Learning what a binder needs on the surface of an armadillo repeat protein

The target is armadillo repeat containing 7, from Myxinidae (the hagfishes), and its sequence is: MSRRSGPEGETRLEYLQKLVTEYEDSGSADYKEQVMANLANFAYDPSNHEWLLQLNVSDLFLDAVAEEREPKMEFAIGGLCNLAMNPTARASIIDKDGVSVVMLCLSSSNEETVLSGLSTLWLLARPGLRCGAGSCPSVPEAAVQGAVRLARADSSRVRNLSTIFLQDCCTSEQVTEAEKSESGSVVGIPLPPATP

The binder is a small helical protein, and the first working design is: SADELKEAVSDALSVLKEIAKEVDGKLGKGKKRKAKRRVRAAKSLAESIQKEDDEEKLEEGLEELLQLMKLIYVRYLDDPE

Folding the sequences together gives this model.
Amino acid sequence: MSRRSGPEGETRLEYLQKLVTEYEDSGSADYKEQVMANLANFAYDPSNHEWLLQLNVSDLFLDAVAEEREPKMEFAIGGLCNLAMNPTARASIIDKDGVSVVMLCLSSSNEETVLSGLSTLWLLARPGLRCGAGSCPSVPEAAVQGAVRLARADSSRVRNLSTIFLQDCCTSEQVTEAEKSESGSVVGIPLPPATP
Amino acid sequence: SADELKEAVSDALSVLKEIAKEVDGKLGKGKKRKAKRRVRAAKSLAESIQKEDDEEKLEEGLEELLQLMKLIYVRYLDDPE
Repeated sequence: MSRRSGPEGETRLEYLQKLVTEYEDSGSADYKEQVMANLANFAYDPSNHEWLLQLNVSDLFLDAVAEEREPKMEFAIGGLCNLAMNPTARASIIDKDGVSVVMLCLSSSNEETVLSGLSTLWLLARPGLRCGAGSCPSVPEAAVQGAVRLARADSSRVRNLSTIFLQDCCTSEQVTEAEKSESGSVVGIPLPPATP
Repeated sequence: SADELKEAVSDALSVLKEIAKEVDGKLGKGKKRKAKRRVRAAKSLAESIQKEDDEEKLEEGLEELLQLMKLIYVRYLDDPE
């Protein structure tokens, strides 16, 4: 059963479809930013998640993150973070190689983009997948490296969230290896294999 | 069991009420607005979970609820400075 939620009395799905169509059809960067912010805001309400997924809005969010242009990047990763509360959305985002895209947020100069990126990675690399024996191979080395760097950031919120990501989603071996890369200690000479 | 999982959701709702009080008392206007939206989402999720009878769906929903509650706390309320 559809419910009415749009300005013109249309169902929520119909209204969201109009927003998606307007986003895809527009050549105006400013207008695309406004629509992206609107779509991201609808993702706060879990009742919209099924419709947003049906309309492939996660693809729009991922594409916008990959463009790496603020403030649209912030809006898009915020929307992904909101969607990632939903287990079906998490699976879909992972299937689309979304972790690789979300990692781009960790290098942003916009603190909100970094915080949403860390939050999304933490949700995608669920403790169950991570903490279950043999179930957490999915956290890429680059994500671990980014979080290690951010654990030393000036922002206390960034440090705190990156530390929790490392604790909840990464093995001690992954963190140790990433710490070597970030310190520059891995530059240069690989250890030779034992020779007979 | 389903009954144990529903009891855990009820316990999480009690914790969520305390989180809501901290949001109201500790956050400035802009952060408060964003945190309140996530608290509202968590409450809606918890209410939906209470209606579910399938143990697997209950377990999945409870996990989602707890992660959302942890996100709210870590991102907005657990500021050591």

All structures and binding effects described here are computed predictions, and none has been measured in a laboratory.

The first mutant carries Q to M at position 67, in the binder's third helix. Its predicted affinity is about the same, so the working design keeps Q67. There, Q67 packs against the target's W122. M67 keeps that contact and adds R126 and L129, but the extra greasy contact appears to bring no net gain.

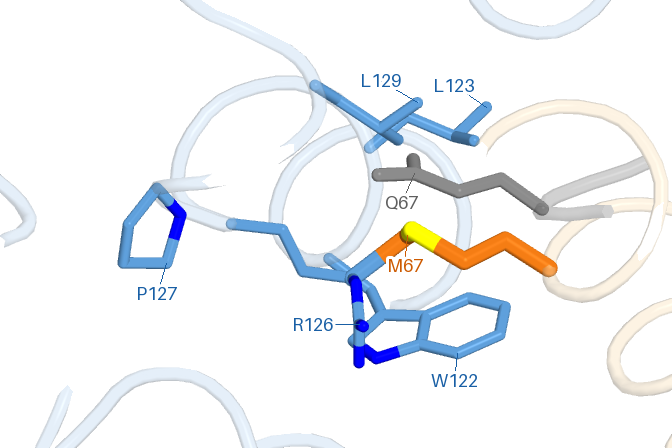
Close-up of Q to M at position 67, with the old side chain in gray, the new one in orange and the target's W122, L123, R126, P127 and L129 in blue. Throughout, dashed lines are the polar contacts of just the one model drawn; some don't hold up in repeat predictions, and the text doesn't count them.

The next mutant has R to K at position 37, in the second helix. The change is expected to help greatly, and K37 is carried forward. Both side chains hydrogen-bond to the target's N41 and pack on its Y44, and both are positively charged. The listed contacts therefore don't explain the size of the gain.

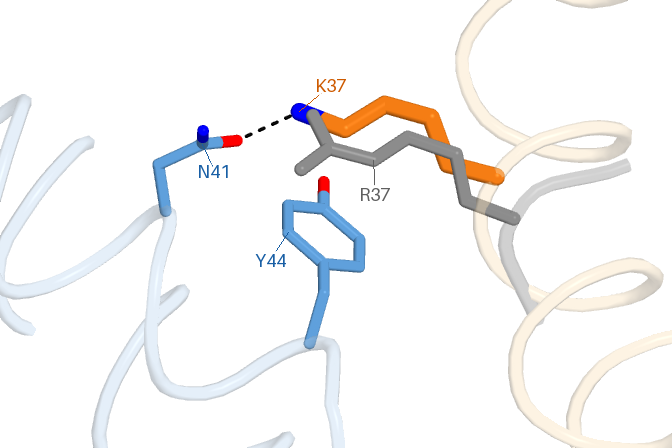
Close-up of R to K at position 37, with the target's N41 and Y44.

Three changes come together here: K to H at position 34, R to S at position 75 and D to Y at position 79. Predicted affinity falls sharply, and the working design stays as it was. In it, K34 and R75 both form salt bridges with the target's E112, and R75 also packs on L115 and S116 and hydrogen-bonds to S116. D79, in the end loop, makes only slight contact with S156, R157 and N160. The mutant's placement is too uncertain for its new contacts to be read. A likely factor is that serine has no charge with which to answer E112, though the three changes can't be separated.

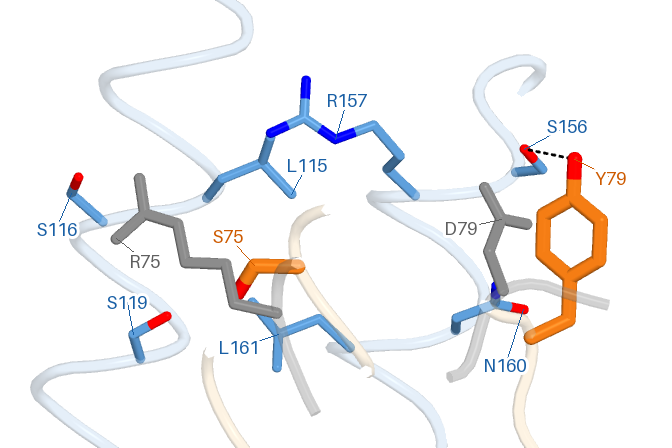
Close-up of R to S at position 75 and D to Y at position 79, with the target's L115, S116, S119, S156, R157, N160 and L161.

Another mutant combines A to E at position 41, L to V at position 71 and E to M at position 81. It is expected to bind far worse, and none of the three is kept. In the working design, A41 lies lightly against the target's Y44 and P46, L71 packs on M85 and W122, and E81 has no lasting contact. No reliable pose is available for the mutant. Valine is smaller than leucine, so it may fill the space by M85 and W122 less well, but the blame can't be assigned to any one change.

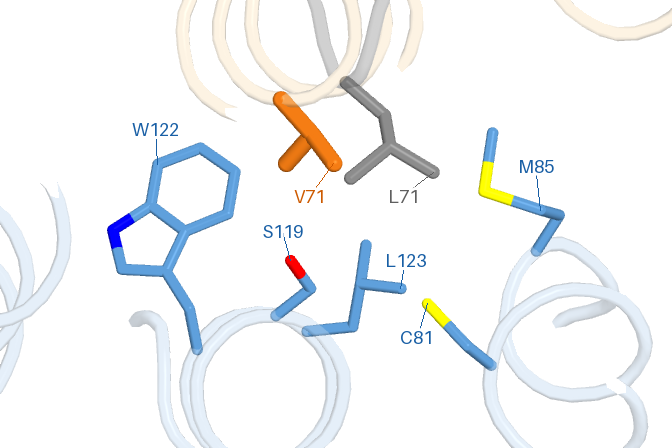
Close-up of L to V at position 71, with the target's C81, M85, S119, W122 and L123.

Now R to P at position 38, E to N at position 64 and L to D at position 68 are made at once. The prediction is much weaker binding, so all three are dropped. Before the changes, R38 packs on the target's Y44 and hydrogen-bonds to N82, E64 hydrogen-bonds to H49 and packs on M85, and L68 also packs on M85. The model gives no dependable position for the mutant. One plausible problem is the charged aspartate where a greasy leucine had met M85.

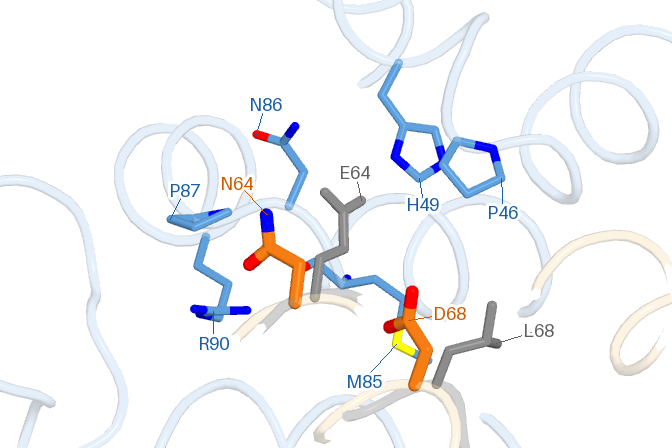
Close-up of E to N at position 64 and L to D at position 68, with the mutant laid onto the earlier design's pose and the target's P46, H49, M85, N86, P87 and R90.

A single change follows, E to R at position 60, in the third helix. It is expected to hurt, and E60 stays. E60 makes only slight contact with the target's R130, while R60 has no steady contact at all. Elsewhere, the binder's P80 loses its packing on N160. Putting a positive charge near the positive R130 probably contributes.

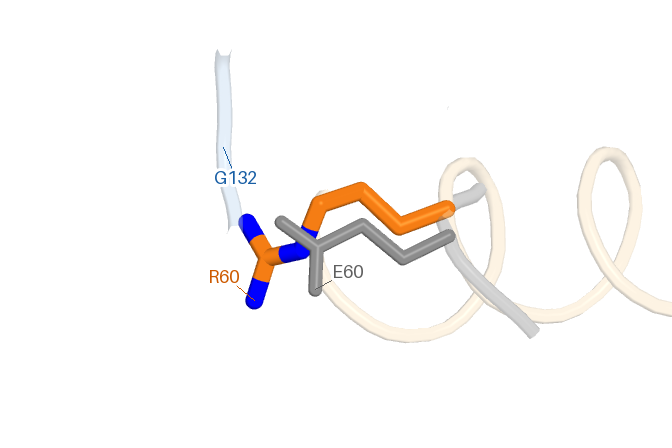
Close-up of E to R at position 60, with the old binder laid onto the new pose and the target's G132.

The next mutant joins R to Q at position 38, E to K at position 63 and E to H at position 81. Predicted affinity drops a long way, and the working design is unchanged. There, R38 packs on the target's Y44 and hydrogen-bonds to N82, E63 forms a salt bridge with R90, and E81 touches nothing consistently. The new contacts can't be trusted enough to describe. K63 would set a positive charge toward R90 in place of a negative one, which may be part of the trouble.

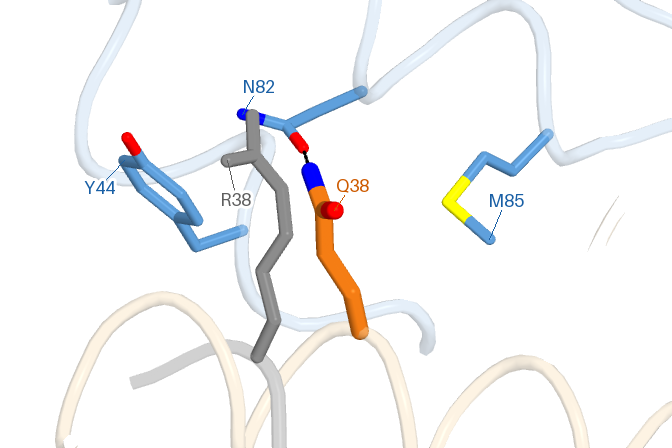
Close-up of R to Q at position 38, with the target's Y44, N82 and M85.

At position 45, in the second helix, L becomes I. This change is expected to help, and I45 joins the working design. L45 packs on the target's P46, and I45 packs on both P46 and M85. Nearby, the binder's A41 now packs on M85, E64 forms a salt bridge with R90, and Q67 packs on W122, while K70 is no longer close to the like-charged R126. The added greasy contact with M85 may account for some of the gain.

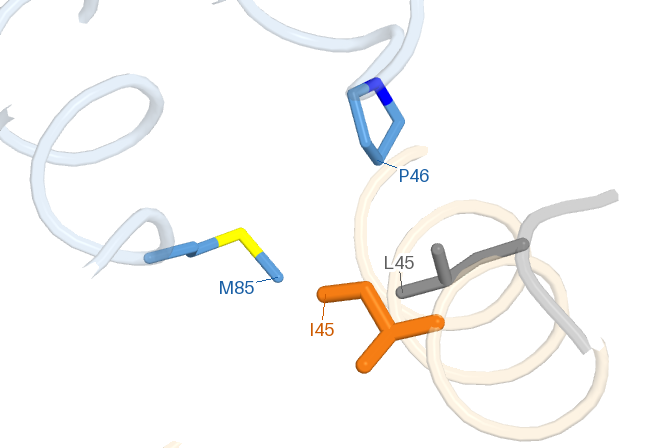
Close-up of L to I at position 45, with the target's P46 and M85.

L to Y at position 71 is tested alone. Predicted affinity falls heavily, and L71 remains. L71 packs on the target's S119, W122 and L123; Y71 keeps S119 and W122, loses L123 and meets C81. The binder also loses K34's salt bridge with E112, A41's packing on M85 and V74's packing on L161. Tyrosine is larger and more polar than leucine, and this site seems to accommodate it poorly.

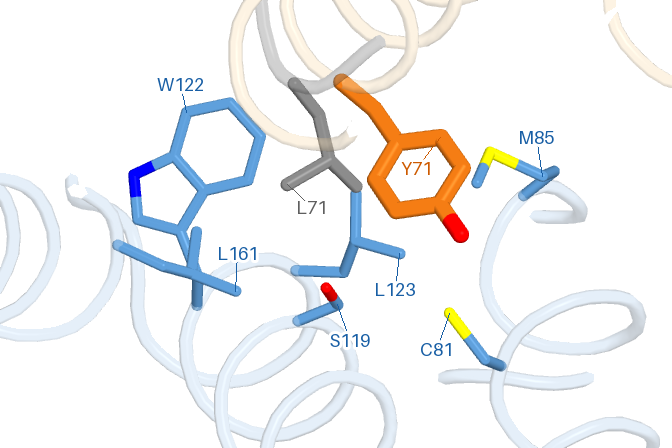
Close-up of L to Y at position 71, with the target's C81, M85, S119, W122, L123 and L161.

Here K to G at position 37, R to K at position 75 and E to Q at position 81 are combined. The mutant is predicted to be far weaker, and nothing is carried over. In the working design, K37 hydrogen-bonds to the target's N41 and packs on Y44. R75 forms a salt bridge with E112, packs on L115 and L161, and hydrogen-bonds to S116 and S119. E81 has no steady partner. The mutant's pose is unclear, but glycine has no side chain to replace K37's contacts, a probable cost.

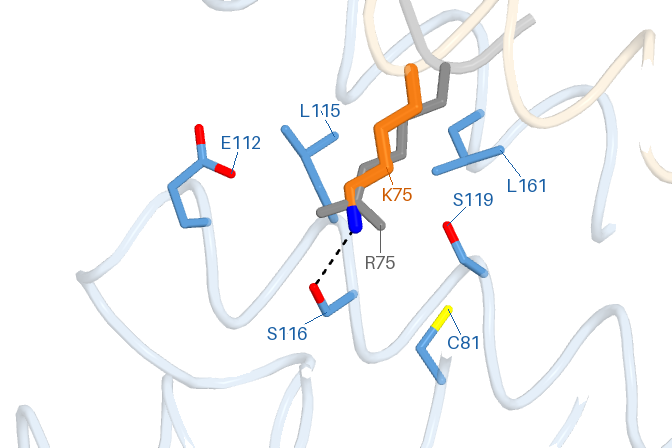
Close-up of R to K at position 75, with the target's C81, E112, L115, S116, S119 and L161.

The following mutant has R to Y at position 75 and D to L at position 78. Much weaker binding is predicted, and both positions revert. Y75 still hydrogen-bonds to the target's E112 and S116 and packs on L115, but the salt bridge with E112 is gone. At 78, in the loop, a backbone hydrogen bond to N160 gives way to packing by L78 on that residue. K34's salt bridge with E112 and A41's packing on M85 disappear too. Loss of the positive charge at 75 is a reasonable suspect, though the pair was not split.

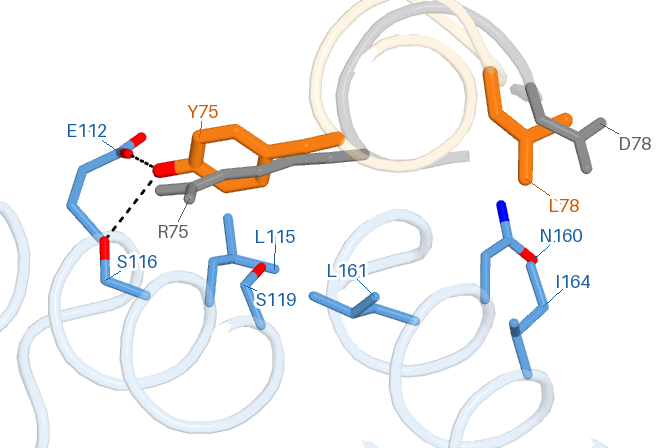
Close-up of R to Y at position 75 and D to L at position 78, with the target's E112, L115, S116, S119, N160, L161 and I164.

K to E at position 31, L to P at position 68 and L to Y at position 71 make up the next mutant. It is expected to bind far worse, so the working design stands. K31 packs on the target's R157 despite their like charges, and E31 forms a salt bridge with it instead. P68 still packs on M85, while Y71 packs on C81, M85 and S119 but loses W122 and L123. A41's packing on M85, V74's packing on L161 and R75's hydrogen bond to S116 are lost, and R75 comes close to the like-charged R157. Since Y71 alone was predicted to hurt greatly, it could explain much of this result.

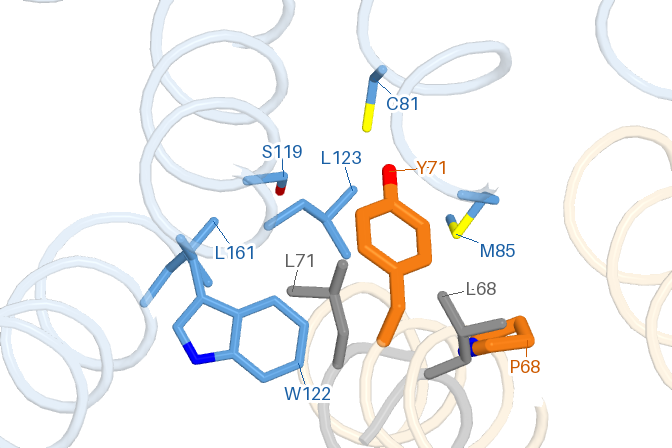
Close-up of L to Y at position 71 and L to P at position 68, with the target's C81, M85, S119, W122, L123 and L161.

K to R at position 34 is tried by itself. Predicted affinity hardly moves, and K34 stays for now. Both side chains form salt bridges with the target's E74 and E112. R34 also packs on E112, and the binder's Q67 gains packing on L129. The shared positive charge seems to be what matters here.

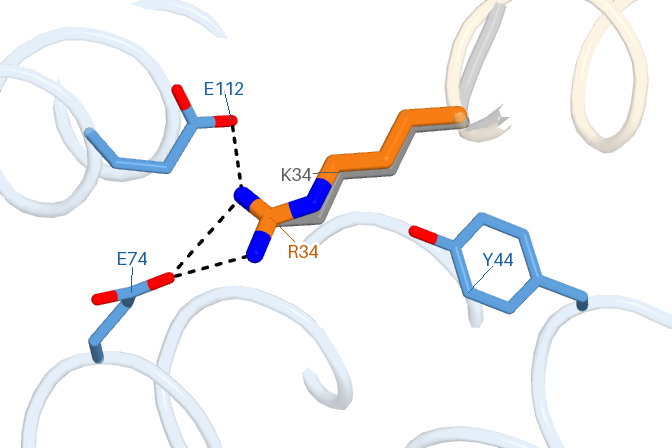
Close-up of K to R at position 34, with the target's Y44, E74 and E112.

The same K to R at position 34 returns with A to G at position 41 and K to E at position 57. Predicted affinity rises, and all three changes are carried forward. R34 makes the contacts just described. G41 has only slight contact with the target's Y44, P46 and M85, where A41 had packed on P46 and M85. K57 had no steady contact, but E57 forms a salt bridge with R130. E64's side chain also hydrogen-bonds to the backbone of R130, and Q67 packs on L129. Because R34 alone made little difference, E57's new charge pairing may be important, but its effect isn't separated from that of G41.

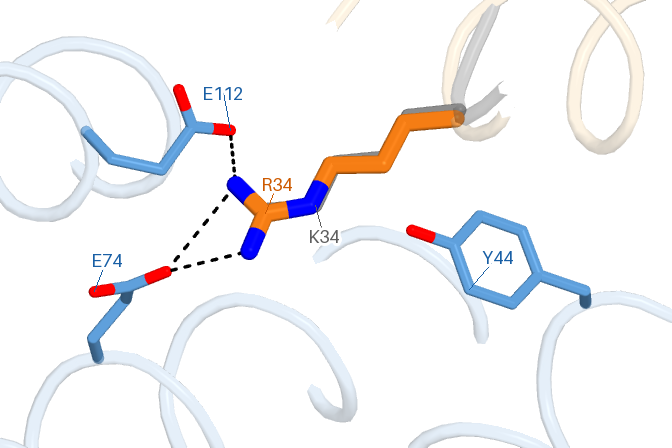
Close-up of K to R at position 34, with the target's Y44, E74 and E112.

Next come K to R at position 31 and E to L at position 60. The pair is expected to help, and both enter the working design. K31 sat near the like-charged R157 of the target. R31 is still near it and packs on it, but also forms salt bridges with E111 and E112. E60's salt bridge with R130 is replaced by L60's packing on that residue. V74's packing on N160 and two R75 contacts, a backbone hydrogen bond to R157 and packing on L161, are lost. R31's new pairing with acidic residues probably helps, though L60's share is unknown.

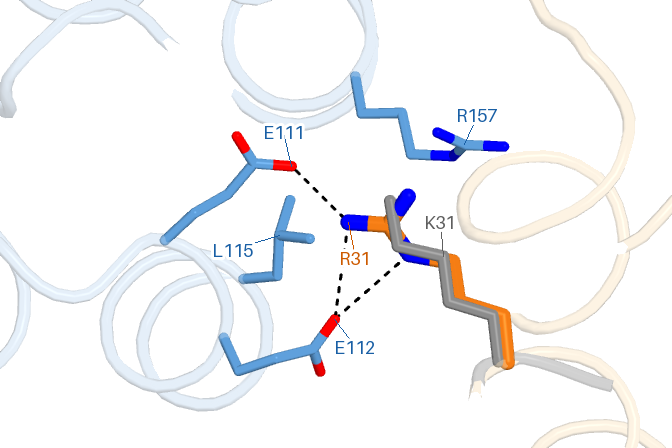
Close-up of K to R at position 31, with the target's E111, E112, L115 and R157.

Another mutant brings A to L at position 42, D to G at position 78 and P to I at position 80. Predicted affinity rises again, and all three are kept. A42 had no steady contact, and L42 only grazes the target's M85. G78 loses D78's backbone hydrogen bond to N160, while I80 packs on R157 where P80 had lightly met N160. I72 now packs on M85, V74 packs on N160, and R75's backbone hydrogen-bonds to R157. K70 is no longer near the like-charged R126, but R75's packing on S116 and D79's hydrogen bond to S156 are lost. The greasy contact from I80 may help, but the three effects can't be told apart.

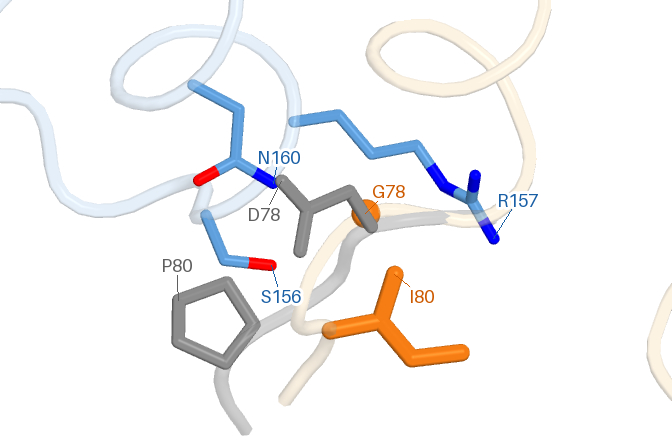
Close-up of P to I at position 80 and D to G at position 78, with the old binder laid onto the new pose and the target's S156, R157 and N160.

Y to F at position 76, near the end of the third helix, is a single change. It is expected to hurt, so Y76 stays. Y76's backbone hydrogen-bonds to the target's R157, and F76 has no steady contact. Backbone hydrogen bonds from R75 to R157 and from D79 to N160 vanish as well. The two side chains differ only by a hydroxyl group, and the contacts don't show why removing it would disturb the backbone here.

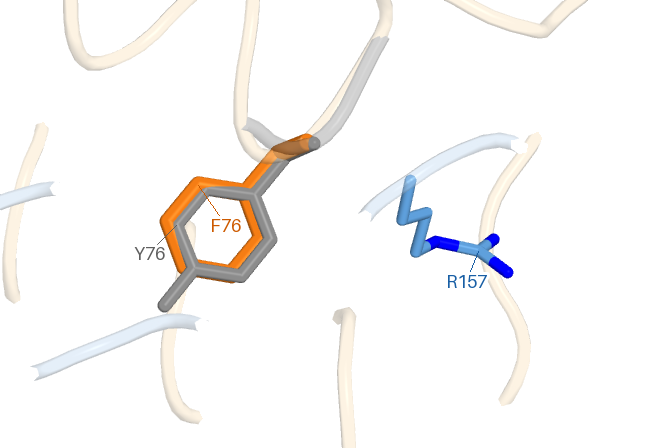
Close-up of Y to F at position 76, with the target's R157.

The best design overall is therefore the working design with R31, R34, K37, G41, L42, I45, E57, L60, G78 and I80, and it is predicted to bind far better than the starting one: SADELKEAVSDALSVLKEIAKEVDGKLGKGRKRRAKKRVRGLKSIAESIQKEDDEEELELGLEELLQLMKLIYVRYLGDIE

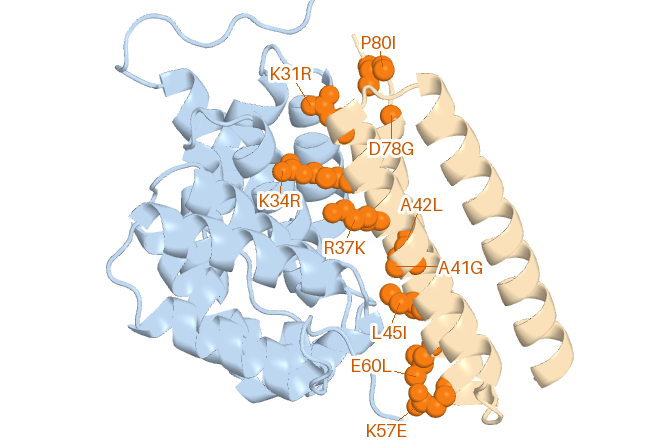
The whole final complex, with the target in pale blue, the binder in pale orange and the side chains that differ from the start as orange spheres.

What does this target want from a binder? The predictions favor positive side chains on the second helix, facing the target's acidic E74, E111 and E112. Arginine suits position 31, though it arrived together with L60, and lysine and arginine serve about equally at 34. Position 37 favors lysine over arginine, for reasons the contacts don't reveal. R38, which meets Y44 and N82, is best left alone, since both mutants that replaced it did badly, if always alongside other changes. Isoleucine is favored at 45, against P46 and M85.

On the third helix, the predictions favor leucine at 68 and 71, beside M85, S119, W122 and L123. Tyrosine at 71 is costly even alone, while the cases against valine there, and against aspartate or proline at 68, rest on combined changes. R75 reaches E112, L115 and S116, and serine, lysine and tyrosine all appeared there in much weaker mutants, though never alone. Y76 is worth keeping.

Near the target's R90 and R130, the predictions favor acidic side chains at 57, 63 and 64, with leucine also accepted at 60. Avoid adding positive charge here: arginine at 60 hurts by itself, and lysine at 63 appeared in a poor combination. In the end loop, glycine at 78 and isoleucine at 80 came with a gain, but only together with L42, so their separate worth remains open.